A binder that covers polar groups on a protein must repay the water it displaces, while also finding nonpolar surface to rest on. The site here, on a GIY-YIG domain-containing protein from Photobacterium, mixes both kinds of chemistry across strands, helices and loops. Our binder is a nanobody whose three variable loops are CDR1, CDR2 and CDR3. Every structure and outcome below is a computed prediction, and no affinity has been measured.

Target sequence: MSEQQSDLESSESSLNTEKLWYVYLIRTRSNSLYCGVTVDVERRFKQHQTGKQGAKSLKGKGPLTLAWSECIGNKRQAMQIEYRIKRLVKAKKEALIQGKWQVTSLLDSI

Starting nanobody: QVQLVESGGGLVQPRGSLRLSCAASGFTIKFHRMSWYRQAPGKEREMVSTITIDEDYTNYSDSVKGRFTISRDNAKNTVYLHMNSLKPEDTAVYYCNARRGLNDPWGQGTQVTVSS

Modelled complex:
């Protein structure tokens, strides 16, 4: 379909434009939640599903589903939000997935 | 190329119904939260409704809650807004948007006019 840019690590060769970064949550077979950051959610999720270029902690834990994603901004902001989300109890992460609160509230407190 | 095309608007009498469609191309809506916004003349664009990824949870602004229903069809790569009990205050241009990025382009929108 559309021409795709290079994956995360190689995309920094692009001139001048800062990439927009996402934070996302992946649900495993055991109903645990994994949090990560990326510039391309669909591509990163497929990497996790195949297991080869995905996170080691997700290997063998399929089927995986993308439970949530949100555009944050630059890499630093996304990593700060990722850190905050990882420290939340599961119930709070589930509420985020369900739209009961917005991740932007974490940006306001940074 | 990412594109969102809204359709289904029109002129309708008060208490009438419309179904809006938002056809997406260049990306897969399955991986994104999808939203409807509207903008009335002289007003700022406001969120109307949002549908989440995982369990298709929905959220609505207070002004449309109980009257509007957002839905998606991932196989058709399309989002819908079913509008019932329409009021003149619902008159606006309606836009859909994916939260793919801060600078995602807006489509042209679809005009909904509810006669007074």

Numbering runs sequentially along each chain, without an antibody scheme. Edits always belong to the binder, and the residues they touch belong to the target.

## Round 1: CDR1 and CDR3

The starting design has no dependable placement on the target. What follows from Thr28Phe with Arg99Asn?

Predicted binding is much stronger, and this pair becomes the running best. Phe28 lies against the target's Glu42, while Asn99 grazes Tyr22 and Cys71. The ring may add useful packing, but neither edit can take sole credit.

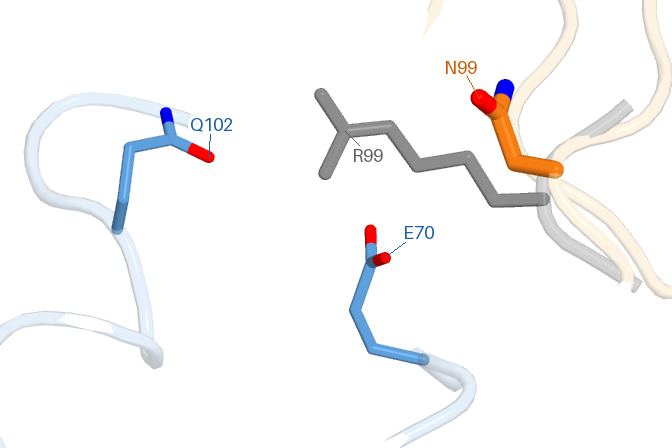
Arg99Asn near target Glu70 and Gln102, with the old side chain gray, the new one orange and target residues blue. Here and below, any dashes link polar atoms that lie close in one sampled model; the description keeps to bonds found in a majority of the models.

## Round 2: Position 100

Binder Arg100, in CDR3, makes a backbone hydrogen bond to Tyr22. How does Arg100Met fare?

Computed binding drops sharply, so the edit is dropped. Met100 only brushes Tyr22 and Cys71, although binder Asn99 gains a hydrogen bond to Glu70. Arginine may help position the loop or complement that acid.

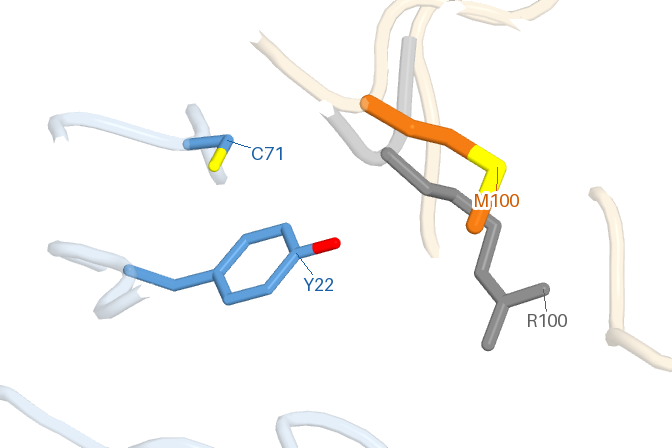
Arg100Met with target Tyr22 and Cys71.

## Round 3: Positions 52 and 57

In CDR2, Thr52 skims target residues 97 to 99, and Tyr57 both packs against and hydrogen-bonds to Gln98. What about Thr52Ser with Tyr57Phe?

The pair is expected to hurt, and is set aside. Ser52 grazes only Ile97, while Phe57 contacts Ile97 and Gln98 without the hydrogen bond. The missing hydroxyl or threonine's missing methyl could be responsible.

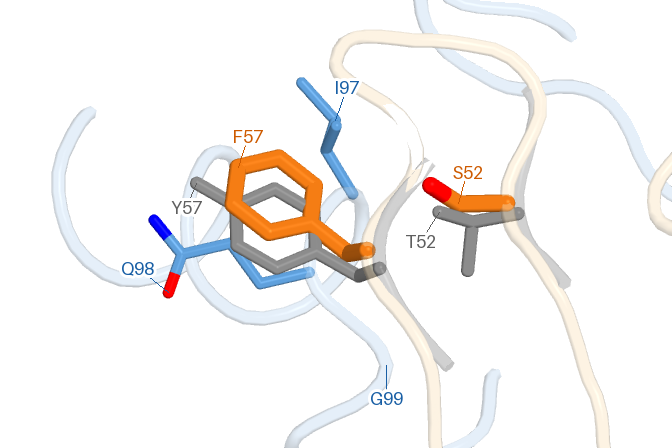
Tyr57Phe and Thr52Ser with target Ile97, Gln98 and Gly99.

## Round 4: Position 27

Binder Phe27, in CDR1, has no consistent target contact. Does Phe27Tyr matter?

The calculation strongly disfavors it and finds no reliable pose. Contacts do not explain this, though phenylalanine may support the loop's shape.

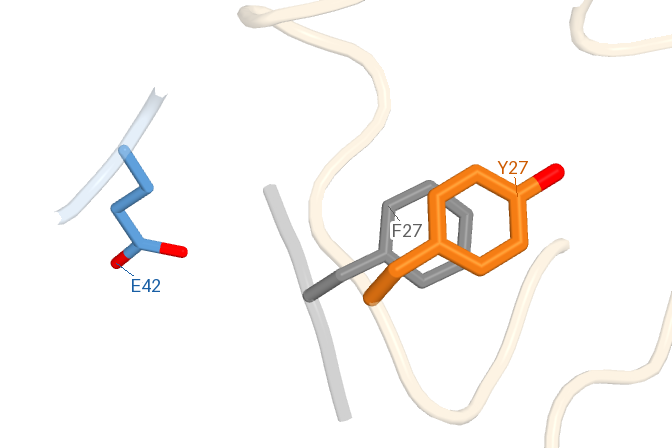
Phe27Tyr with target Glu42.

## Round 5: Positions 31 and 53

Phe31, in CDR1, rests on Glu42, Phe45 and Leu66, with a backbone hydrogen bond to Ser69. Ile53, in CDR2, lies against Leu66, Trp68 and Ser69. What do Phe31Lys and Ile53Phe do?

This variant is predicted to bind far worse, and its placement becomes uncertain. Lysine brings charge to a largely nonpolar patch, and phenylalanine may crowd isoleucine's space. Either could suffice.

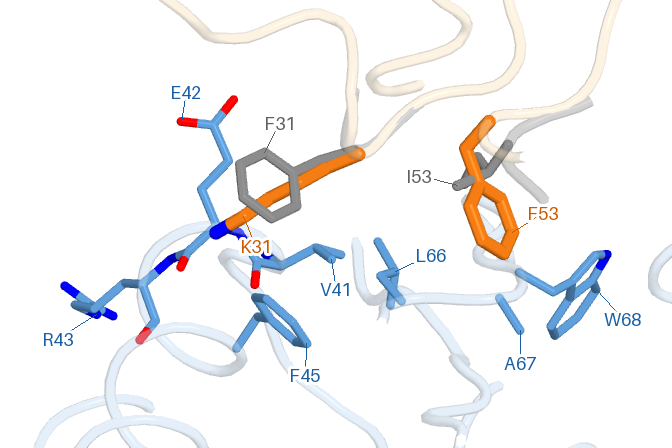
Ile53Phe and Phe31Lys laid onto the earlier pose, with target residues including Phe45, Leu66 and Trp68.

## Round 6: Position 53

Binder Ile53 still contacts Leu66, Trp68 and Ser69. How does Ile53Asp compare?

Predicted binding is much weaker, with no settled pose. A carboxylate probably pays heavily for shedding water beside leucine and tryptophan.

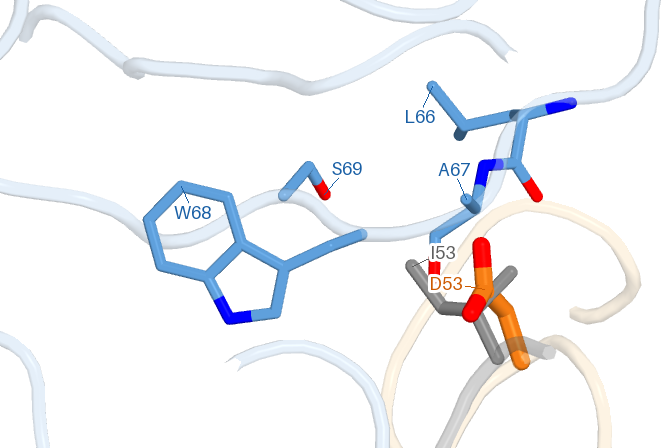
Ile53Asp laid onto the earlier pose, with target Leu66, Ala67, Trp68 and Ser69.

## Round 7: Position 57

Binder Tyr57 offers Gln98 a ring and a hydrogen bond. What happens with Tyr57Asp?

Computed binding falls steeply, and the docking turns unreliable. Aspartate can accept hydrogen bonds, but probably lacks the reach and surface to replace tyrosine.

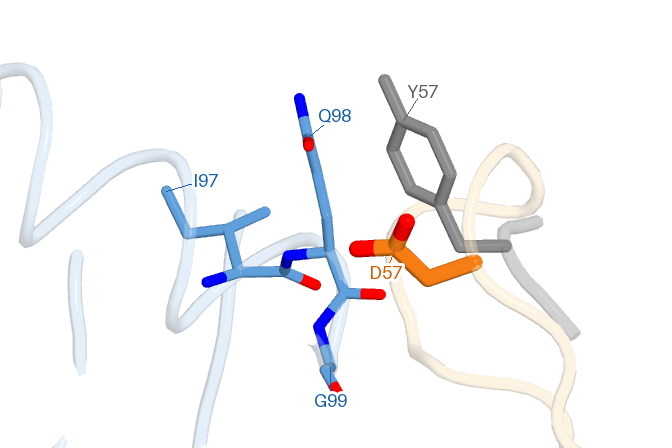
Tyr57Asp laid onto the earlier pose, with target Ile97, Gln98 and Gly99.

## Round 8: Positions 27 and 28

Binder Phe28 leans on Glu42, while Phe27 has no regular partner. What comes of Phe27Pro with Phe28Leu?

The pair is expected to hurt badly, and no trustworthy pose emerges. Proline may distort CDR1, or leucine may cover Glu42 less well.

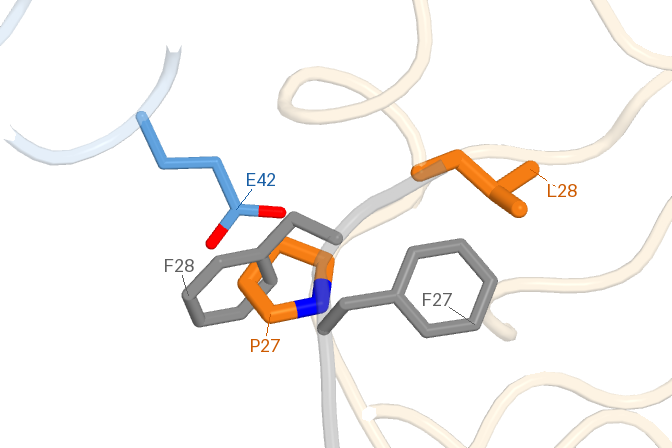
Phe28Leu and Phe27Pro laid onto the earlier pose, with target Glu42.

## Round 9: Positions 27 and 59

Asn59, in CDR2, lightly touches Gln98 and Gly99, whereas Phe27 stays clear of the target. How do Phe27Tyr and Asn59Arg fare together?

Predicted binding is far weaker, and the placement is unresolved. Phe27Tyr did this alone, so we learn little about arginine.

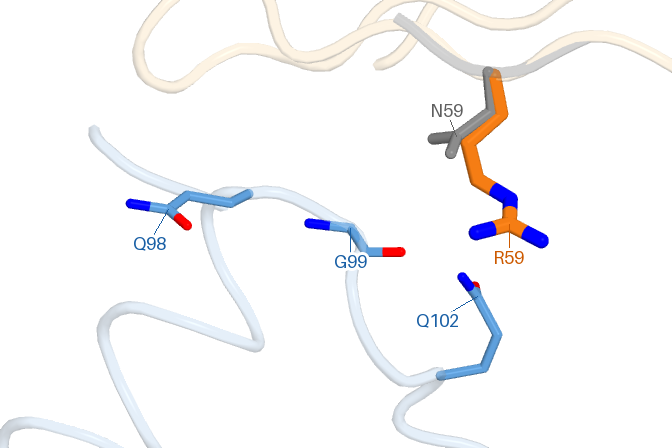
Asn59Arg laid onto the earlier pose, with target Gln98, Gly99 and Gln102.

## Round 10: Position 53

What if binder Ile53, against Leu66, Trp68 and Ser69, undergoes the neutral edit Ile53Asn?

It is heavily disfavored by the calculation, again without a firm pose. Charge therefore seems not to be aspartate's only problem: this spot appears to prefer a compact, nonpolar side chain.

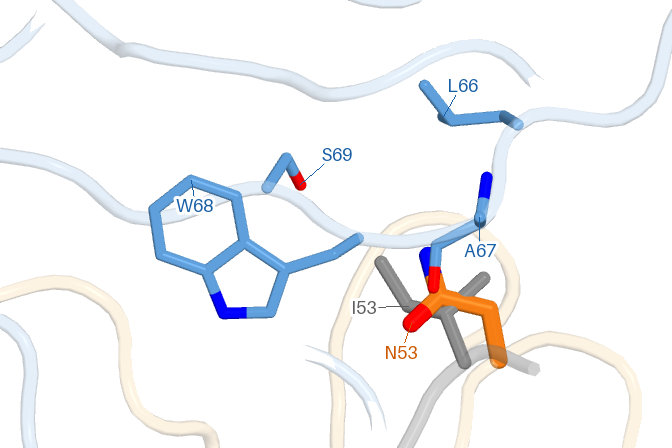
Ile53Asn with target Leu66, Ala67, Trp68 and Ser69.

## Round 11: Positions 31 and 57

Binder Phe31 covers Glu42, Phe45 and Leu66, and Tyr57 meets Gln98. What do the aromatic swaps Phe31His and Tyr57Trp bring?

Computed binding goes far down, leaving the pose in doubt. Histidine is more polar and tryptophan bulkier, so simply keeping rings may not be enough.

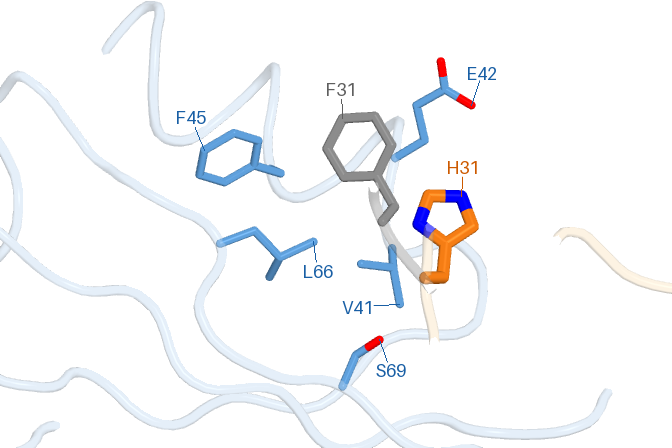
Phe31His with target Val41, Glu42, Phe45, Leu66 and Ser69.

## Round 12: Positions 27 and 102

Leu102, in CDR3, rests against Leu20, and Phe27 lacks a lasting contact. What about Phe27Gly with Leu102Phe?

The variant is predicted to bind much worse and cannot be placed reliably. Every replacement of Phe27 has accompanied a large loss, so the larger residue at 102 may be blameless.

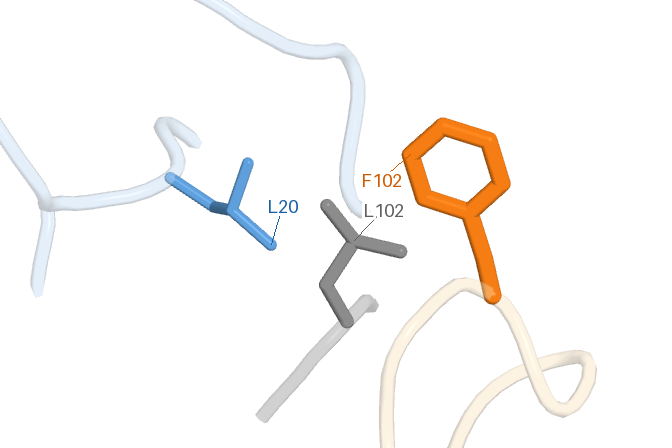
Leu102Phe laid onto the earlier pose, with target Leu20.

## Round 13: Positions 52 and 54

In CDR2, Thr52 grazes target residues 97 to 99, and Asp54 just reaches Ala67. What is the effect of Thr52Val with Asp54Ser?

Predicted binding weakens greatly, with no clear pose. Such faint contacts do not explain it, though the lost hydroxyl or charge might.

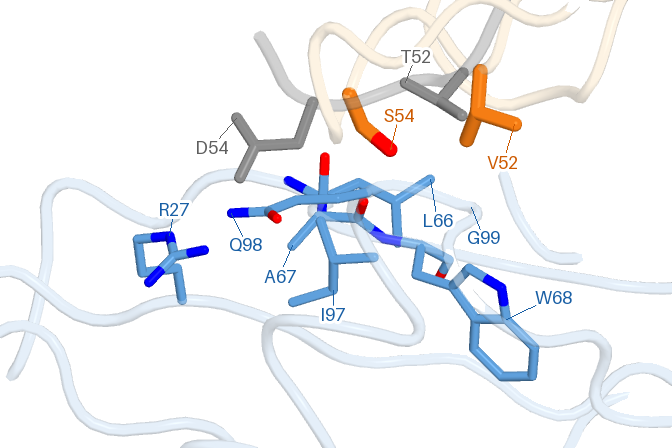
Asp54Ser and Thr52Val laid onto the earlier pose, with target residues including Arg27, Ala67 and Ile97.

## Round 14: Position 54

Binder Asp54 has only that light contact with Ala67. What does Asp54Glu, one methylene longer, change?

Computed binding rises greatly, making this the new running best. Glu54 packs against Arg27 and Ala67, forms a salt bridge with Arg27 and hydrogen-bonds to Thr65. The extra length probably brings the acid within reach of these partners.

The pose also shifts. Binder Thr52 settles onto Ile97 and Gln98, and binder Arg33 trades its Glu70 salt bridge for contact with Gly99. Binder Ile53 leaves Ser69, and Arg100 loses its bond to Tyr22.

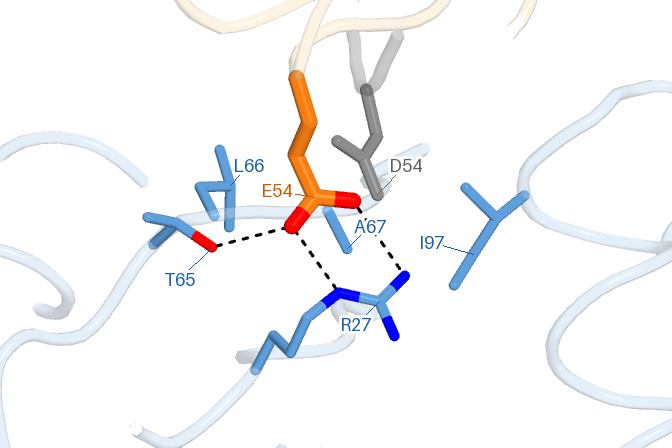
Asp54Glu with target Arg27, Thr65, Leu66, Ala67 and Ile97.

## Round 15: Positions 31 and 54

Binder Phe31 now contacts Glu42, Leu66 and Ser69, while Glu54 engages Arg27, Thr65 and Ala67. Where do Phe31Arg and Glu54Val lead?

They are strongly disfavored by the calculation, and the pose becomes doubtful. Valine cannot form the salt bridge, and arginine may suit Leu66 poorly.

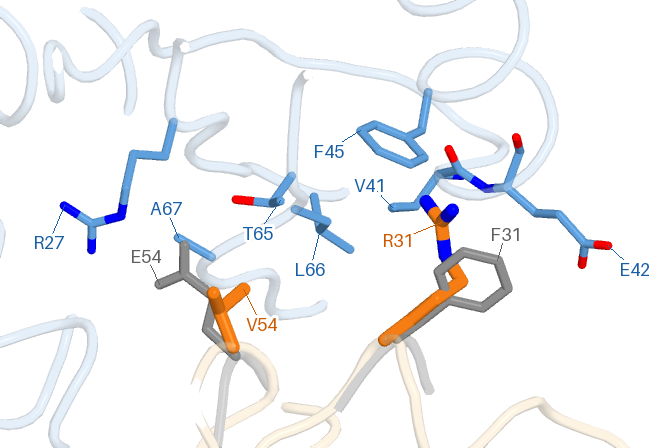
Glu54Val and Phe31Arg laid onto the earlier pose, with target residues including Arg27, Glu42, Thr65 and Leu66.

## Round 16: Positions 99 and 100

Binder Asn99 brushes Ser69 and Glu70, and Arg100 now hydrogen-bonds to Cys71, backbone to backbone. How do Asn99Trp and Arg100Gly perform?

The pair is expected to hurt considerably. Trp99 packs against Tyr22 and Glu70, but Gly100 holds no stable contact, and binder Leu102 loses its own backbone bond to Cys71. Glycine may loosen the loop, or tryptophan may displace it.

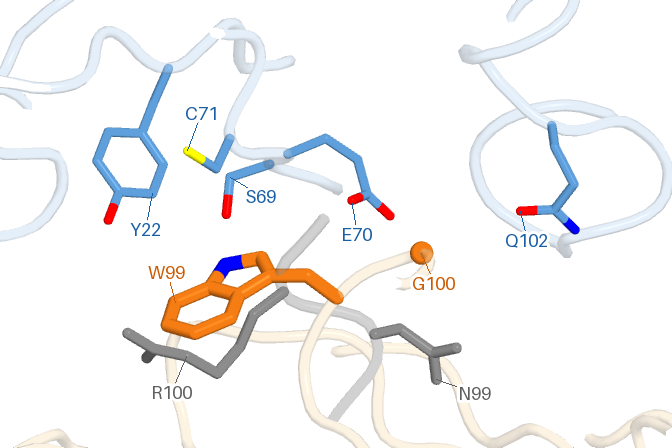
Asn99Trp and Arg100Gly with target Tyr22, Ser69, Glu70, Cys71 and Gln102.

## Round 17: Position 100

Binder Arg100 bonds to Cys71 through its backbone. What does Arg100Asp do?

Predicted binding is much weaker. Asp100 sits near the like-charged Glu70, and binder Glu54 stops packing against Arg27. Binder Arg33 regains its Glu70 salt bridge, as in the previous round, without rescuing the design. Repulsion probably adds to the cost of losing arginine, which methionine also incurred.

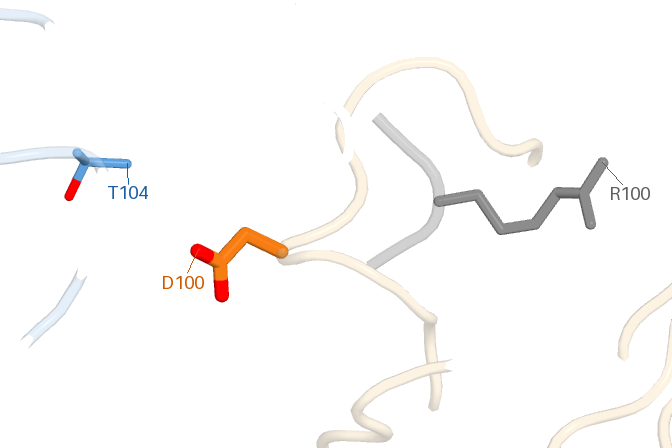
Arg100Asp with target Thr104, the old binder laid onto the new pose.

## What this target wants

The best design overall comes from round 14 and carries Thr28Phe, Arg99Asn and Asp54Glu. It is predicted to bind far better than the start, with a confidently modelled interface.

Final nanobody: QVQLVESGGGLVQPRGSLRLSCAASGFFIKFHRMSWYRQAPGKEREMVSTITIEEDYTNYSDSVKGRFTISRDNAKNTVYLHMNSLKPEDTAVYYCNANRGLNDPWGQGTQVTVSS

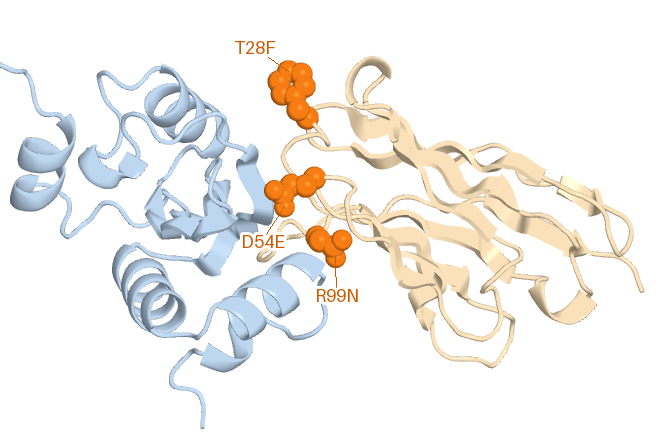
The final complex, with the target pale blue, the binder pale orange and side chains that differ from the start as orange spheres.

In CDR2, the predictions favor a long acid at 54 to reach the target's Arg27 and Thr65, isoleucine at 53 against Leu66, Ala67 and Trp68, and tyrosine at 57 against Gln98 and Lys100. Binder Thr52 and Arg33 cover the target's Ile97 to Gly99.

In CDR1, they favor phenylalanines at 28 and 31 over the target's Glu42, with Phe31 also reaching Leu66, although neither position was edited alone. In CDR3, binder Arg100 and Leu102 pair with the backbone of the target's Cys71, and Leu102 packs against Ile72.

The calculations argue against polar residues at binder position 53, a short acid at 57, and replacing Arg100, whether with an acid or a neutral side chain. They also favor keeping Phe27, even though it makes no lasting contact with the target.